Interviewer: The target is an HPt domain-containing protein from Fodinibius, possibly just one domain of it: MTDLSYLREIAMGDDSIVIEATEAFLENTPATIENIQKYYKDGEWQKLYKQAHKIKPNLKYMGMERAHELILDIEEQANTGKISDDLGDKISEFCSLNKQALKELSDKIEALKA

The starting binder is a nanobody: EVQLQASGGGLVQPGGSLRLSCAASGITISIAIMSWYRQAPGKQREVVATINRLGRTRYQDSVEGRFTISRDMAKNTVYLQMNSLKPEDTAVYFCNALLTSSFVEEYWGQGTQVTVSS

Predicted complex (target, then binder):
């Protein structure tokens, strides 16, 4: 459910660039997921928007298509304040996908370092 | 605000040379992976050279040995020295910065036209 092909292409065979970008994602995503859940629960829509906006491009770099679709919707709703009944479910799915991706990406960069 | 200002394009004859410059503001280039891309008419944009944070360089096969990417830390500027230019090097050239100090962030400069024609 992750795909590092884009990063590999722009890195031109320099695995250190792929590792650096992936490690940045691994390092920052757990806190970002936690903040997204908190801000949604607390109704802090502008803070939710900022978290979604920040992580959004990274989901494309990691090839996480479904998570990118979800964050686009989360970001838009947070920006407008027009919150759907199912936003909580979408955030739960988003967090689950990211937790799975963290495991997958960690394994991939360990393989690159070996 | 991050800005990348690319310059130095022009019209040259085959076999000629040009040096492109990319002056950065809002970031320090030592913390970024800096790249040059090009886009020829009707083609997709492609990476031609990259220099990582430690100064390691990589090149597209078609330009290796002819192009050299370099950095001047004091001027916060990245260069692309292009030698032995060929008509197939004709393109708009773009400077790119990739930061990984938090989430991955990517910044693009405006293009500068390079035309190689007899």
């Amino acid at each position: 459910m992750t795909d590092l092909s884009y990063l590999r292409e722009i890195a031109m065979g320099d695995d250190s660039i792929v590792i650096e970008a992936t490690e940045a994602f691994l390092e920052n995503t757990p806190a970002t997921i936690e903040n997204i859940q908190k801000y949604y629960k607390d109704g802090e829509w502008q803070k939710l928007y900022k978290q979604a906006h920040k992580i959004k491009p990274n989901l494309k770099y990691m090839g996480m298509e479904r998570a990118h679709e979800l964050i686009l919707d989360i970001e838009e709703q947070a920006n407008t304040g027009k919150i759907s009944d199912d936003l909580g479910d979408k955030i739960s799915e988003f967090c689950s996908l990211n937790k799975q991706a963290l495991k997958e990406l960690s394994d991939k960069i360990e393989a690159l370092k070996a | 605000e991050v800005q990348l200002q690319a310059s130095g394009g022009g019209l040259v004859q085959p076999g000629g040379s040009l040096r492109l410059s990319c002056a950065a503001s809002g970031i320090t280039i030592s913390i970024a992976i800096m790249s040059w891309y090009r886009q020829a008419p009707g083609k997709q944009r492609e990476v031609v050279a990259t220099i990582n944070r430690l100064g390691r360089t990589r090149y597209q096969d078609s330009v290796e040995g002819r192009f050299t990417i370099s950095r001047d830390m004091a001027k916060n500027t990245v260069y692309l020295q292009m030698n032995s230019l060929k008509p197939e090097d004709t393109a708009v050239y773009f400077c790119n910065a990739l930061l990984t100090s938090s989430f991955v962030e990517e910044y693009w400069g405006q293009g500068t036209q390079v035309t190689v024609s007899s």

How does it sit?

Designer: Numbering sequentially along each chain, without an antibody scheme, its CDR2 covers the target's M12 to D14 loop and reaches target I17 and E20. CDR3 lies against the target helices bearing A21, N28, N58 and Y61, while framework residues touch target I10 and M12. All structures and outcomes here are computed predictions, with no binding measured.

Interviewer: Binder R58 hydrogen-bonds to the backbone of target M12 and G13 and rests against M12 and D14. Should R58I bind worse than the start?

Designer: Yes, it is predicted to. Isoleucine keeps the packing but cannot make those hydrogen bonds, and binder N52 loses target D14 and I17. The hold on the loop probably loosens.

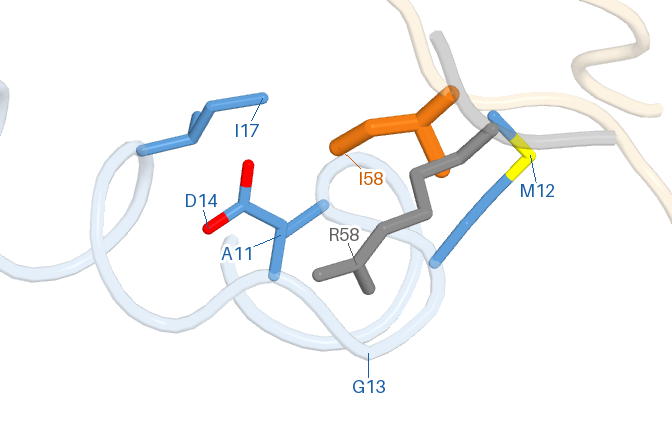
R58I beside target M12, G13 and D14, with the old side chain gray, the new one orange and target residues blue. Throughout, dashed lines are the polar contacts of just the one model drawn; only those that persist from model to model count as bonds in the text.

Interviewer: Binder E106 packs against target Y61 and hydrogen-bonds to it. Would E106T make the binder better?

Designer: Probably not; it looks unchanged. Threonine preserves both interactions, which may be why a smaller polar residue suffices here. The start remains the running best.

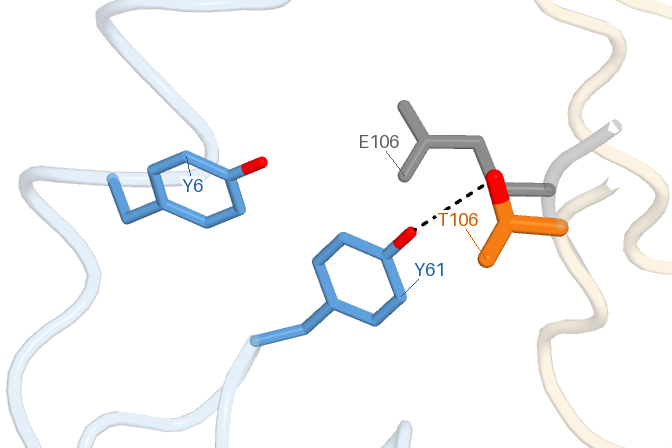
E106T with target Y6 and Y61.

Interviewer: Binder L98 grazes target I10, while binder V104 contacts target A21, N58 and Y61, its backbone hydrogen-bonding to N58. Should I prioritize L98M/V104I?

Designer: Yes, predicted binding rises, and this becomes the running best. Flexible methionine packs against target I10, and isoleucine keeps valine's contacts with more nonpolar bulk. Either or both could improve the fit.

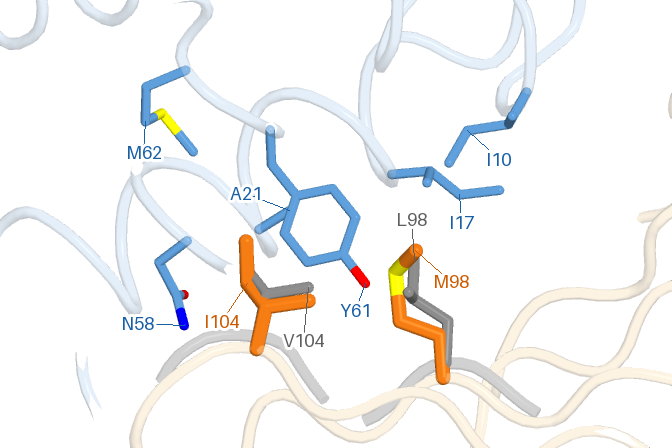
L98M/V104I with target I10, A21, N58 and Y61.

Interviewer: Binder R58 now simply lies against target M12 and D14. Is R58K likely to strengthen binding?

Designer: No, it probably weakens it. Lysine keeps the charge and touches the same residues, so the contacts don't explain the drop.

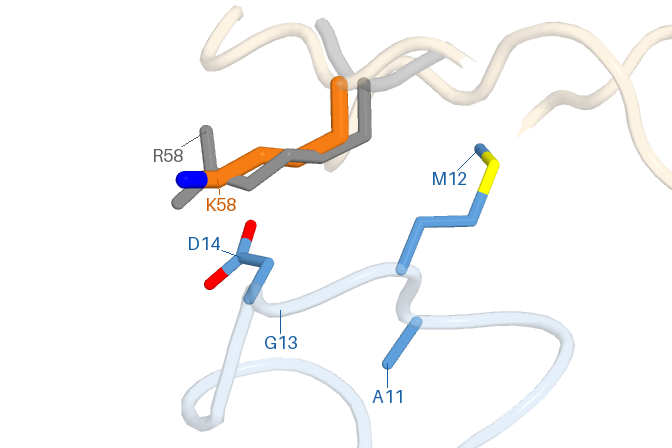
R58K beside target M12 and D14.

Interviewer: Binder S102 makes a backbone hydrogen bond to target N28, and binder F103 nestles among target F25, N28, T29, T32, K54, I55 and N58. Should S102P/F103I bind worse than the running best?

Designer: Yes, far worse in the prediction, which cannot place the mutant reliably. Proline restricts the backbone and lacks an amide hydrogen, while isoleucine replaces a broad ring with a branched chain. Either might disrupt CDR3.

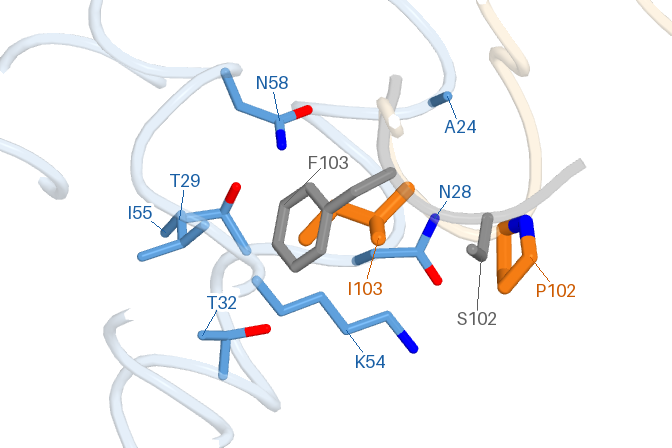
S102P/F103I with target N28, T32, K54 and N58.

Interviewer: Would S102R, changing only that serine bonded to target N28, make the binder better?

Designer: Probably not; it looks worse. The backbone bond survives, but arginine puts a positive charge near target K54, and binder F103 loses target F25 and T29. Repulsion may nudge the loop.

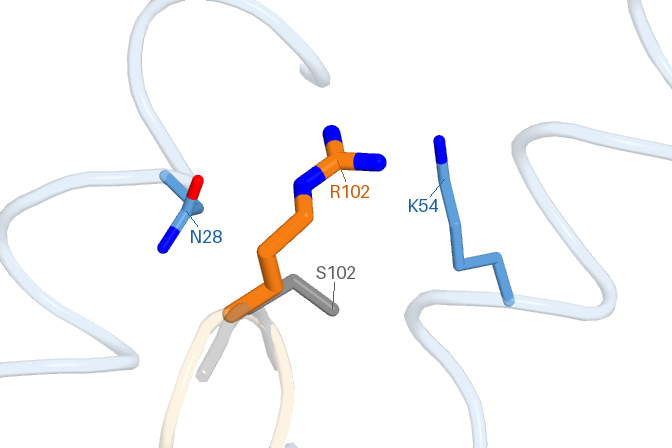
S102R with target N28 and K54.

Interviewer: In CDR2, binder T50 touches target M12. Should I prioritize T50P?

Designer: Yes, modelled binding rises, so it joins the running best. Proline reaches both target M12 and I17, and the binder's framework residue Q60 also meets M12. A nonpolar ring plausibly suits this greasy patch better than a hydroxyl does.

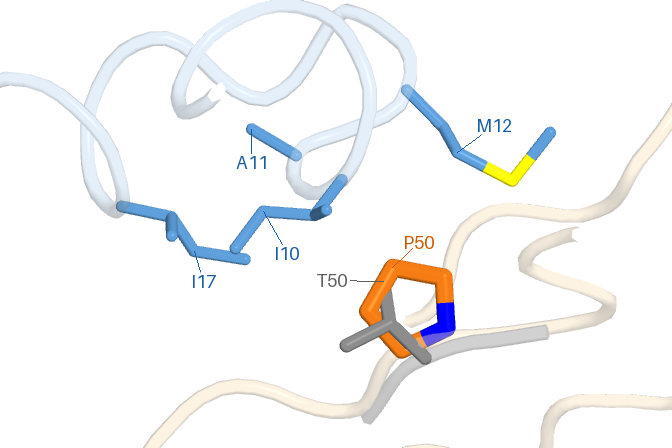
T50P with target I10, M12 and I17.

Interviewer: With that proline present, binder S102 still bonds to target N28 through its backbone. Is S102R likely to strengthen binding here?

Designer: No, it probably weakens it greatly. Arginine loses that bond and only brushes target A24, while binder T100 stops packing against target E20. Binder M98 gains target Y61 and binder E106 pairs with target K60, apparently without making up for the losses.

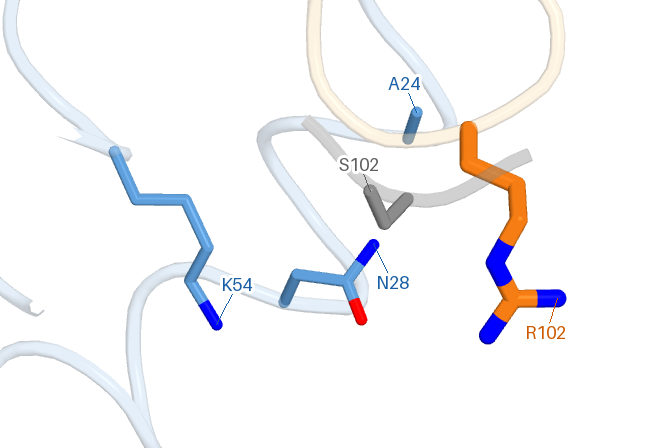
S102R with target A24, N28 and K54.

Interviewer: Binder R58 still rests on target M12 and D14. Should R58K bind worse in this background?

Designer: Yes, it is expected to be far worse. Lysine keeps only target M12. Since it falls behind in both backgrounds, arginine's reach and flat end may matter more than charge alone.

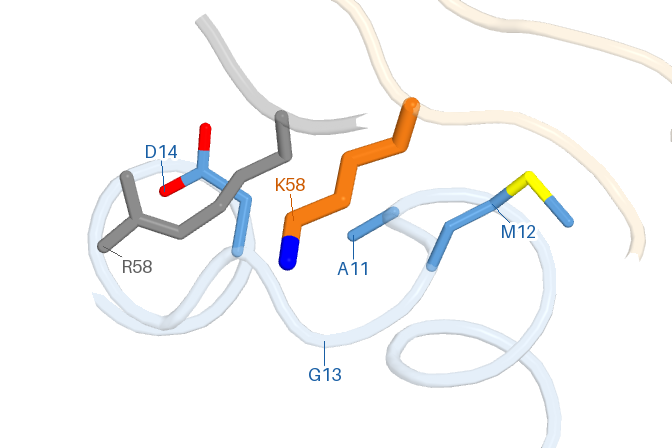
R58K beside target A11 through D14.

Interviewer: In CDR2, binder R53 packs against target E20 and forms a salt bridge with it. Would R53K improve the binder?

Designer: Probably not; it looks about the same. Lysine keeps both interactions, suggesting that either long, positive side chain serves. The running best retains arginine.

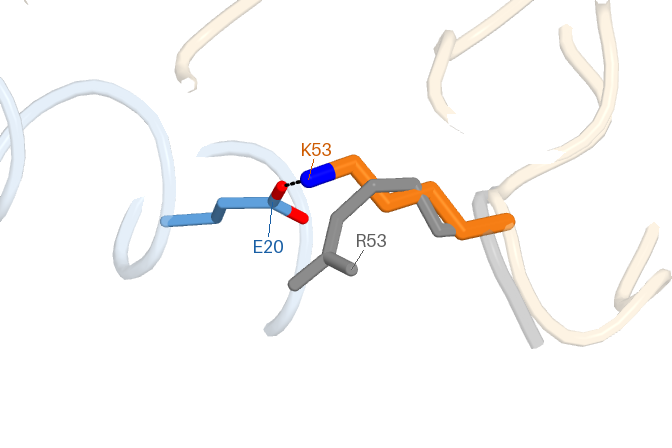
R53K with target E20.

Interviewer: Binder R56 forms a salt bridge with target D14, and binder I104 sits against target A21, N58 and Y61. Should I prioritize R56Y/I104L?

Designer: No, predicted binding falls sharply. Tyrosine loses the bridge and merely skims target M12, and binder N52 loses its bond to target D14. Leucine keeps the backbone bond but trades packing against target N58 for P57. The harm could come from either site.

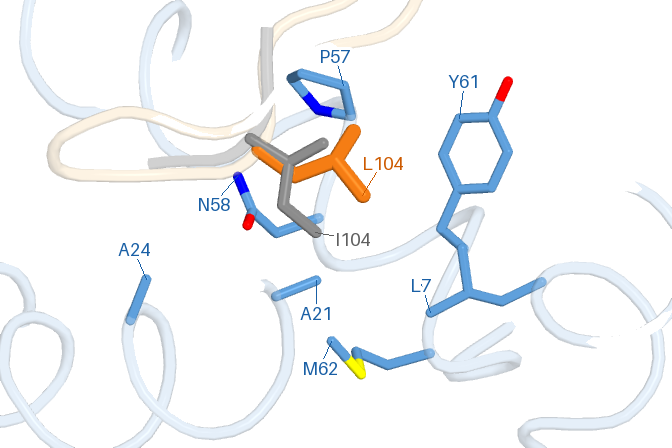
I104L with target A21, P57, N58 and Y61.

Interviewer: Binder F103 still spans target F25, N28, T29, T32, K54, I55 and N58. Is F103G likely to strengthen binding?

Designer: Yes, that is the prediction, and it is carried forward. Glycine hardly meets the target, and the bond from binder S102 to target N28 goes, as does binder T100's contact with target A21. However, binder S102 now hydrogen-bonds to target K54, binder M98 meets target Y61, and binder E106 forms a salt bridge with target K60. Removing the ring may let CDR3 settle better, so a well-packed residue can still be dispensable.

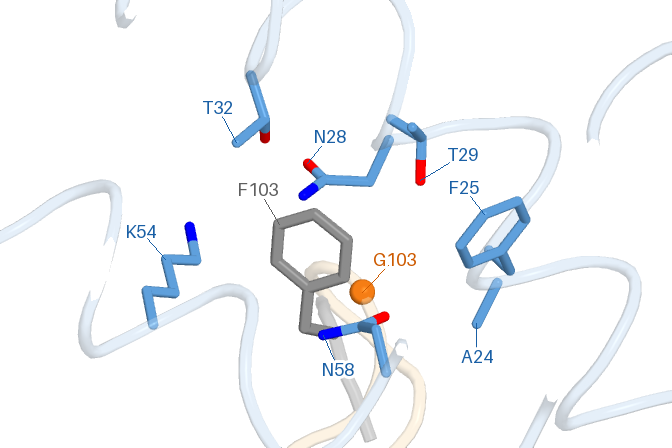
F103G with target A24, N28, K54 and N58.

Interviewer: Binder R56 now bonds to target S16 as well as D14, and binder R58 lies on target M12 and D14. Should R56Y/R58W bind worse than the running best?

Designer: Yes, far worse as modelled. Tryptophan keeps the packing, but tyrosine finds no stable partner. Binder N52 loses its bond to target S16, and binder R53 its packing against target E20. Aromatics may suit this polar, acidic edge poorly, though their effects aren't separated.

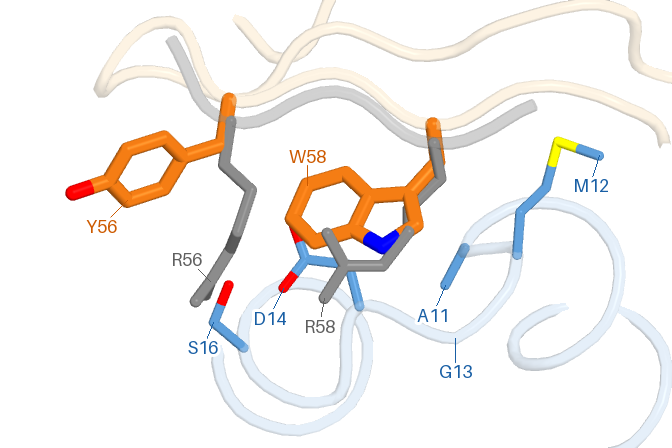
R56Y/R58W with target M12, D14 and S16.

Interviewer: Binder R53 pairs with target E20, while binder T100 hydrogen-bonds to that glutamate and packs against it and target A24. Would R53N/T100S make the binder better?

Designer: Probably not; it looks much worse. Asparagine bonds to target D14 instead, and serine keeps the hydrogen bond without the packing. The binder shifts toward target Y6 and I10, pulling its V47 off target M12 and its N52 off target D14 and S16. Together, the shorter side chains may anchor it poorly.

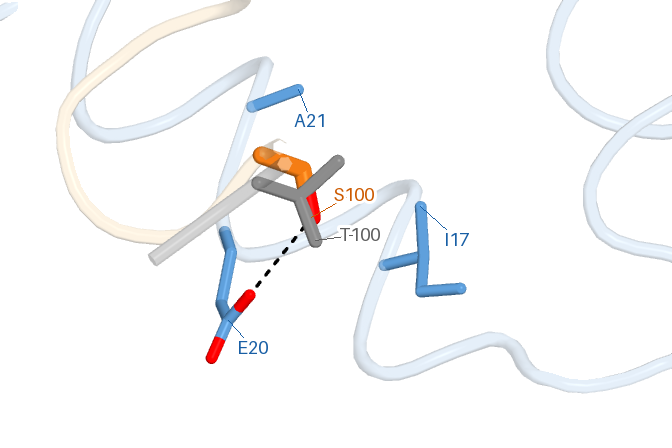
T100S with target I17, E20 and A21, the old binder overlaid on the new pose.

Interviewer: Should I prioritize T100K, replacing just that threonine against target E20 and A24?

Designer: No, computed binding falls steeply. Lysine touches target E20 without a hydrogen bond or salt bridge, loses A24, and the binder shifts in much the same way. The site probably needs a compact fit more than an opposite charge.

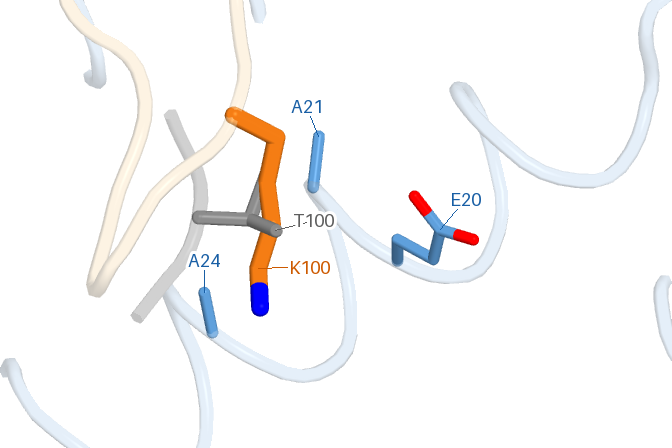
T100K with target E20, A21 and A24.

Interviewer: Binder E106 has its salt bridge to target K60, plus the hydrogen bond and packing with target Y61. Is E106W likely to strengthen binding?

Designer: No, it probably weakens it greatly. Tryptophan keeps the interactions with target Y61 and adds Y6 and I10, but the bridge disappears and binder M98 loses Y61. The added nonpolar contact apparently cannot compensate.

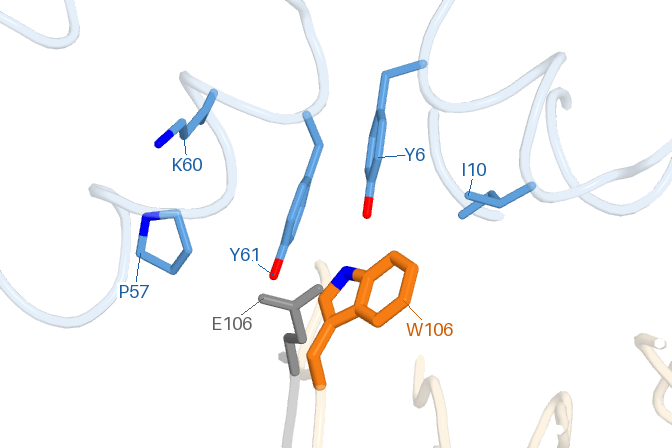
E106W with target Y6, I10, K60 and Y61.

Interviewer: Should E106G, at that same contact with target K60 and Y61, bind worse than the running best?

Designer: Yes, it is predicted to be worse. Glycine only grazes target Y61, and the missing salt bridge, hydrogen bond and packing are the likely cost.

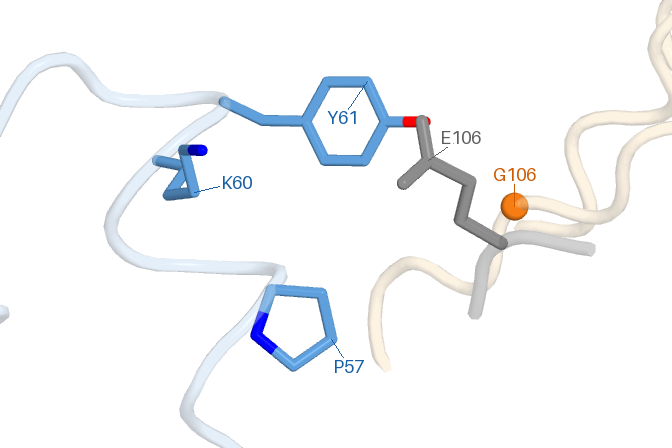
E106G with target P57, K60 and Y61.

Interviewer: Binder R56 holds target D14 by a salt bridge and S16 by a hydrogen bond. Would R56N make the binder better?

Designer: Probably not; it looks unchanged, and arginine stays. Asparagine makes no lasting contact, so those bonds seem to add little, perhaps because water competes for them. Losing them is therefore unlikely to explain, alone, the mutants containing R56Y.

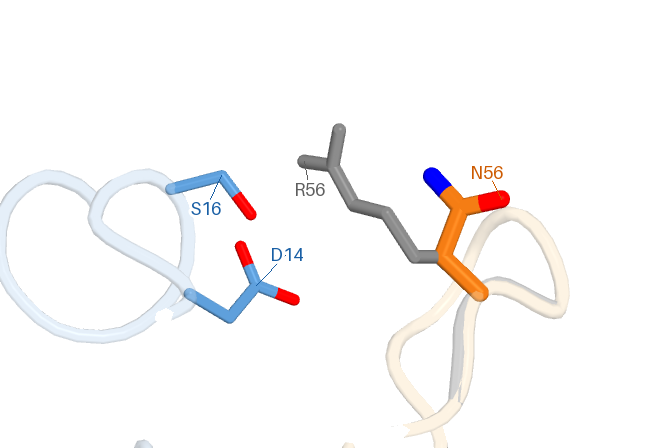
R56N with target D14 and S16.

Interviewer: Binder P50 sits against target M12 and I17. Should I prioritize P50E?

Designer: No, predicted binding drops a long way. The pose changes, with glutamate against target I10. Binder V47 leaves target M12, and binder N52 trades its bonds to target D14 and S16 for one to the A11 backbone. The nonpolar patch probably resists burying a charge.

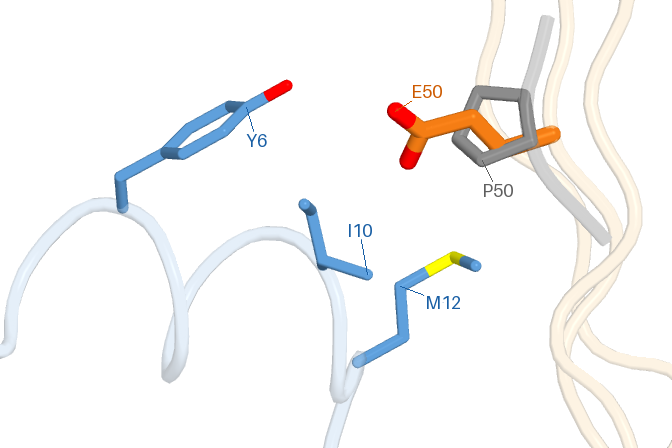
P50E with target Y6, I10 and M12, the old binder overlaid on the new pose.

Interviewer: Which design comes out best overall?

Designer: The one carrying T50P/L98M/F103G/V104I, predicted to be far better than the start, with a confidently modelled interface: EVQLQASGGGLVQPGGSLRLSCAASGITISIAIMSWYRQAPGKQREVVAPINRLGRTRYQDSVEGRFTISRDMAKNTVYLQMNSLKPEDTAVYFCNAMLTSSGIEEYWGQGTQVTVSS

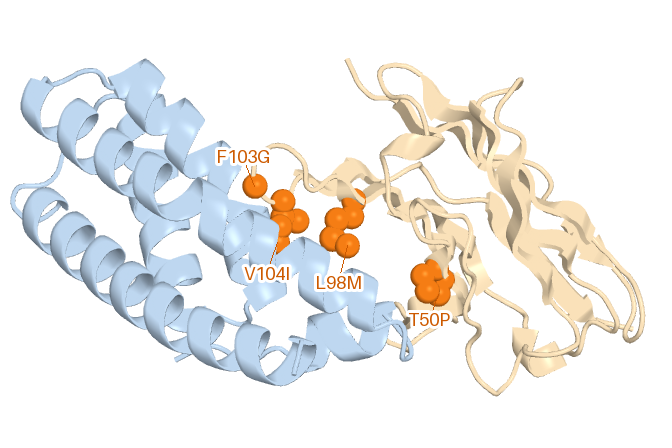
The final complex, with the target pale blue, the binder pale orange and side chains that differ from the start as orange spheres.

Interviewer: What does this target want from a binder?

Designer: The predictions favor nonpolar cover over target I10, M12 and I17, supplied by binder I33, Y37, V47 and P50. Along the target's M12 to D14 loop, they favor arginine at binder position 58 and intact hydrogen bonds from binder N52. Target E20 is best served by arginine or lysine at binder position 53 and compact threonine at 100.

Elsewhere in CDR3, they favor binder M98 and I104 together against target Y61, glycine at 103, and glutamate at 106 for target K60 and Y61, although threonine does as well before that salt bridge forms. Binder position 56 tolerates asparagine.

On the binder, they argue against a negative charge at 50, isoleucine or lysine at 58, lysine at 100, arginine at 102, tryptophan or glycine at 106, and paired aromatics at 56 and 58.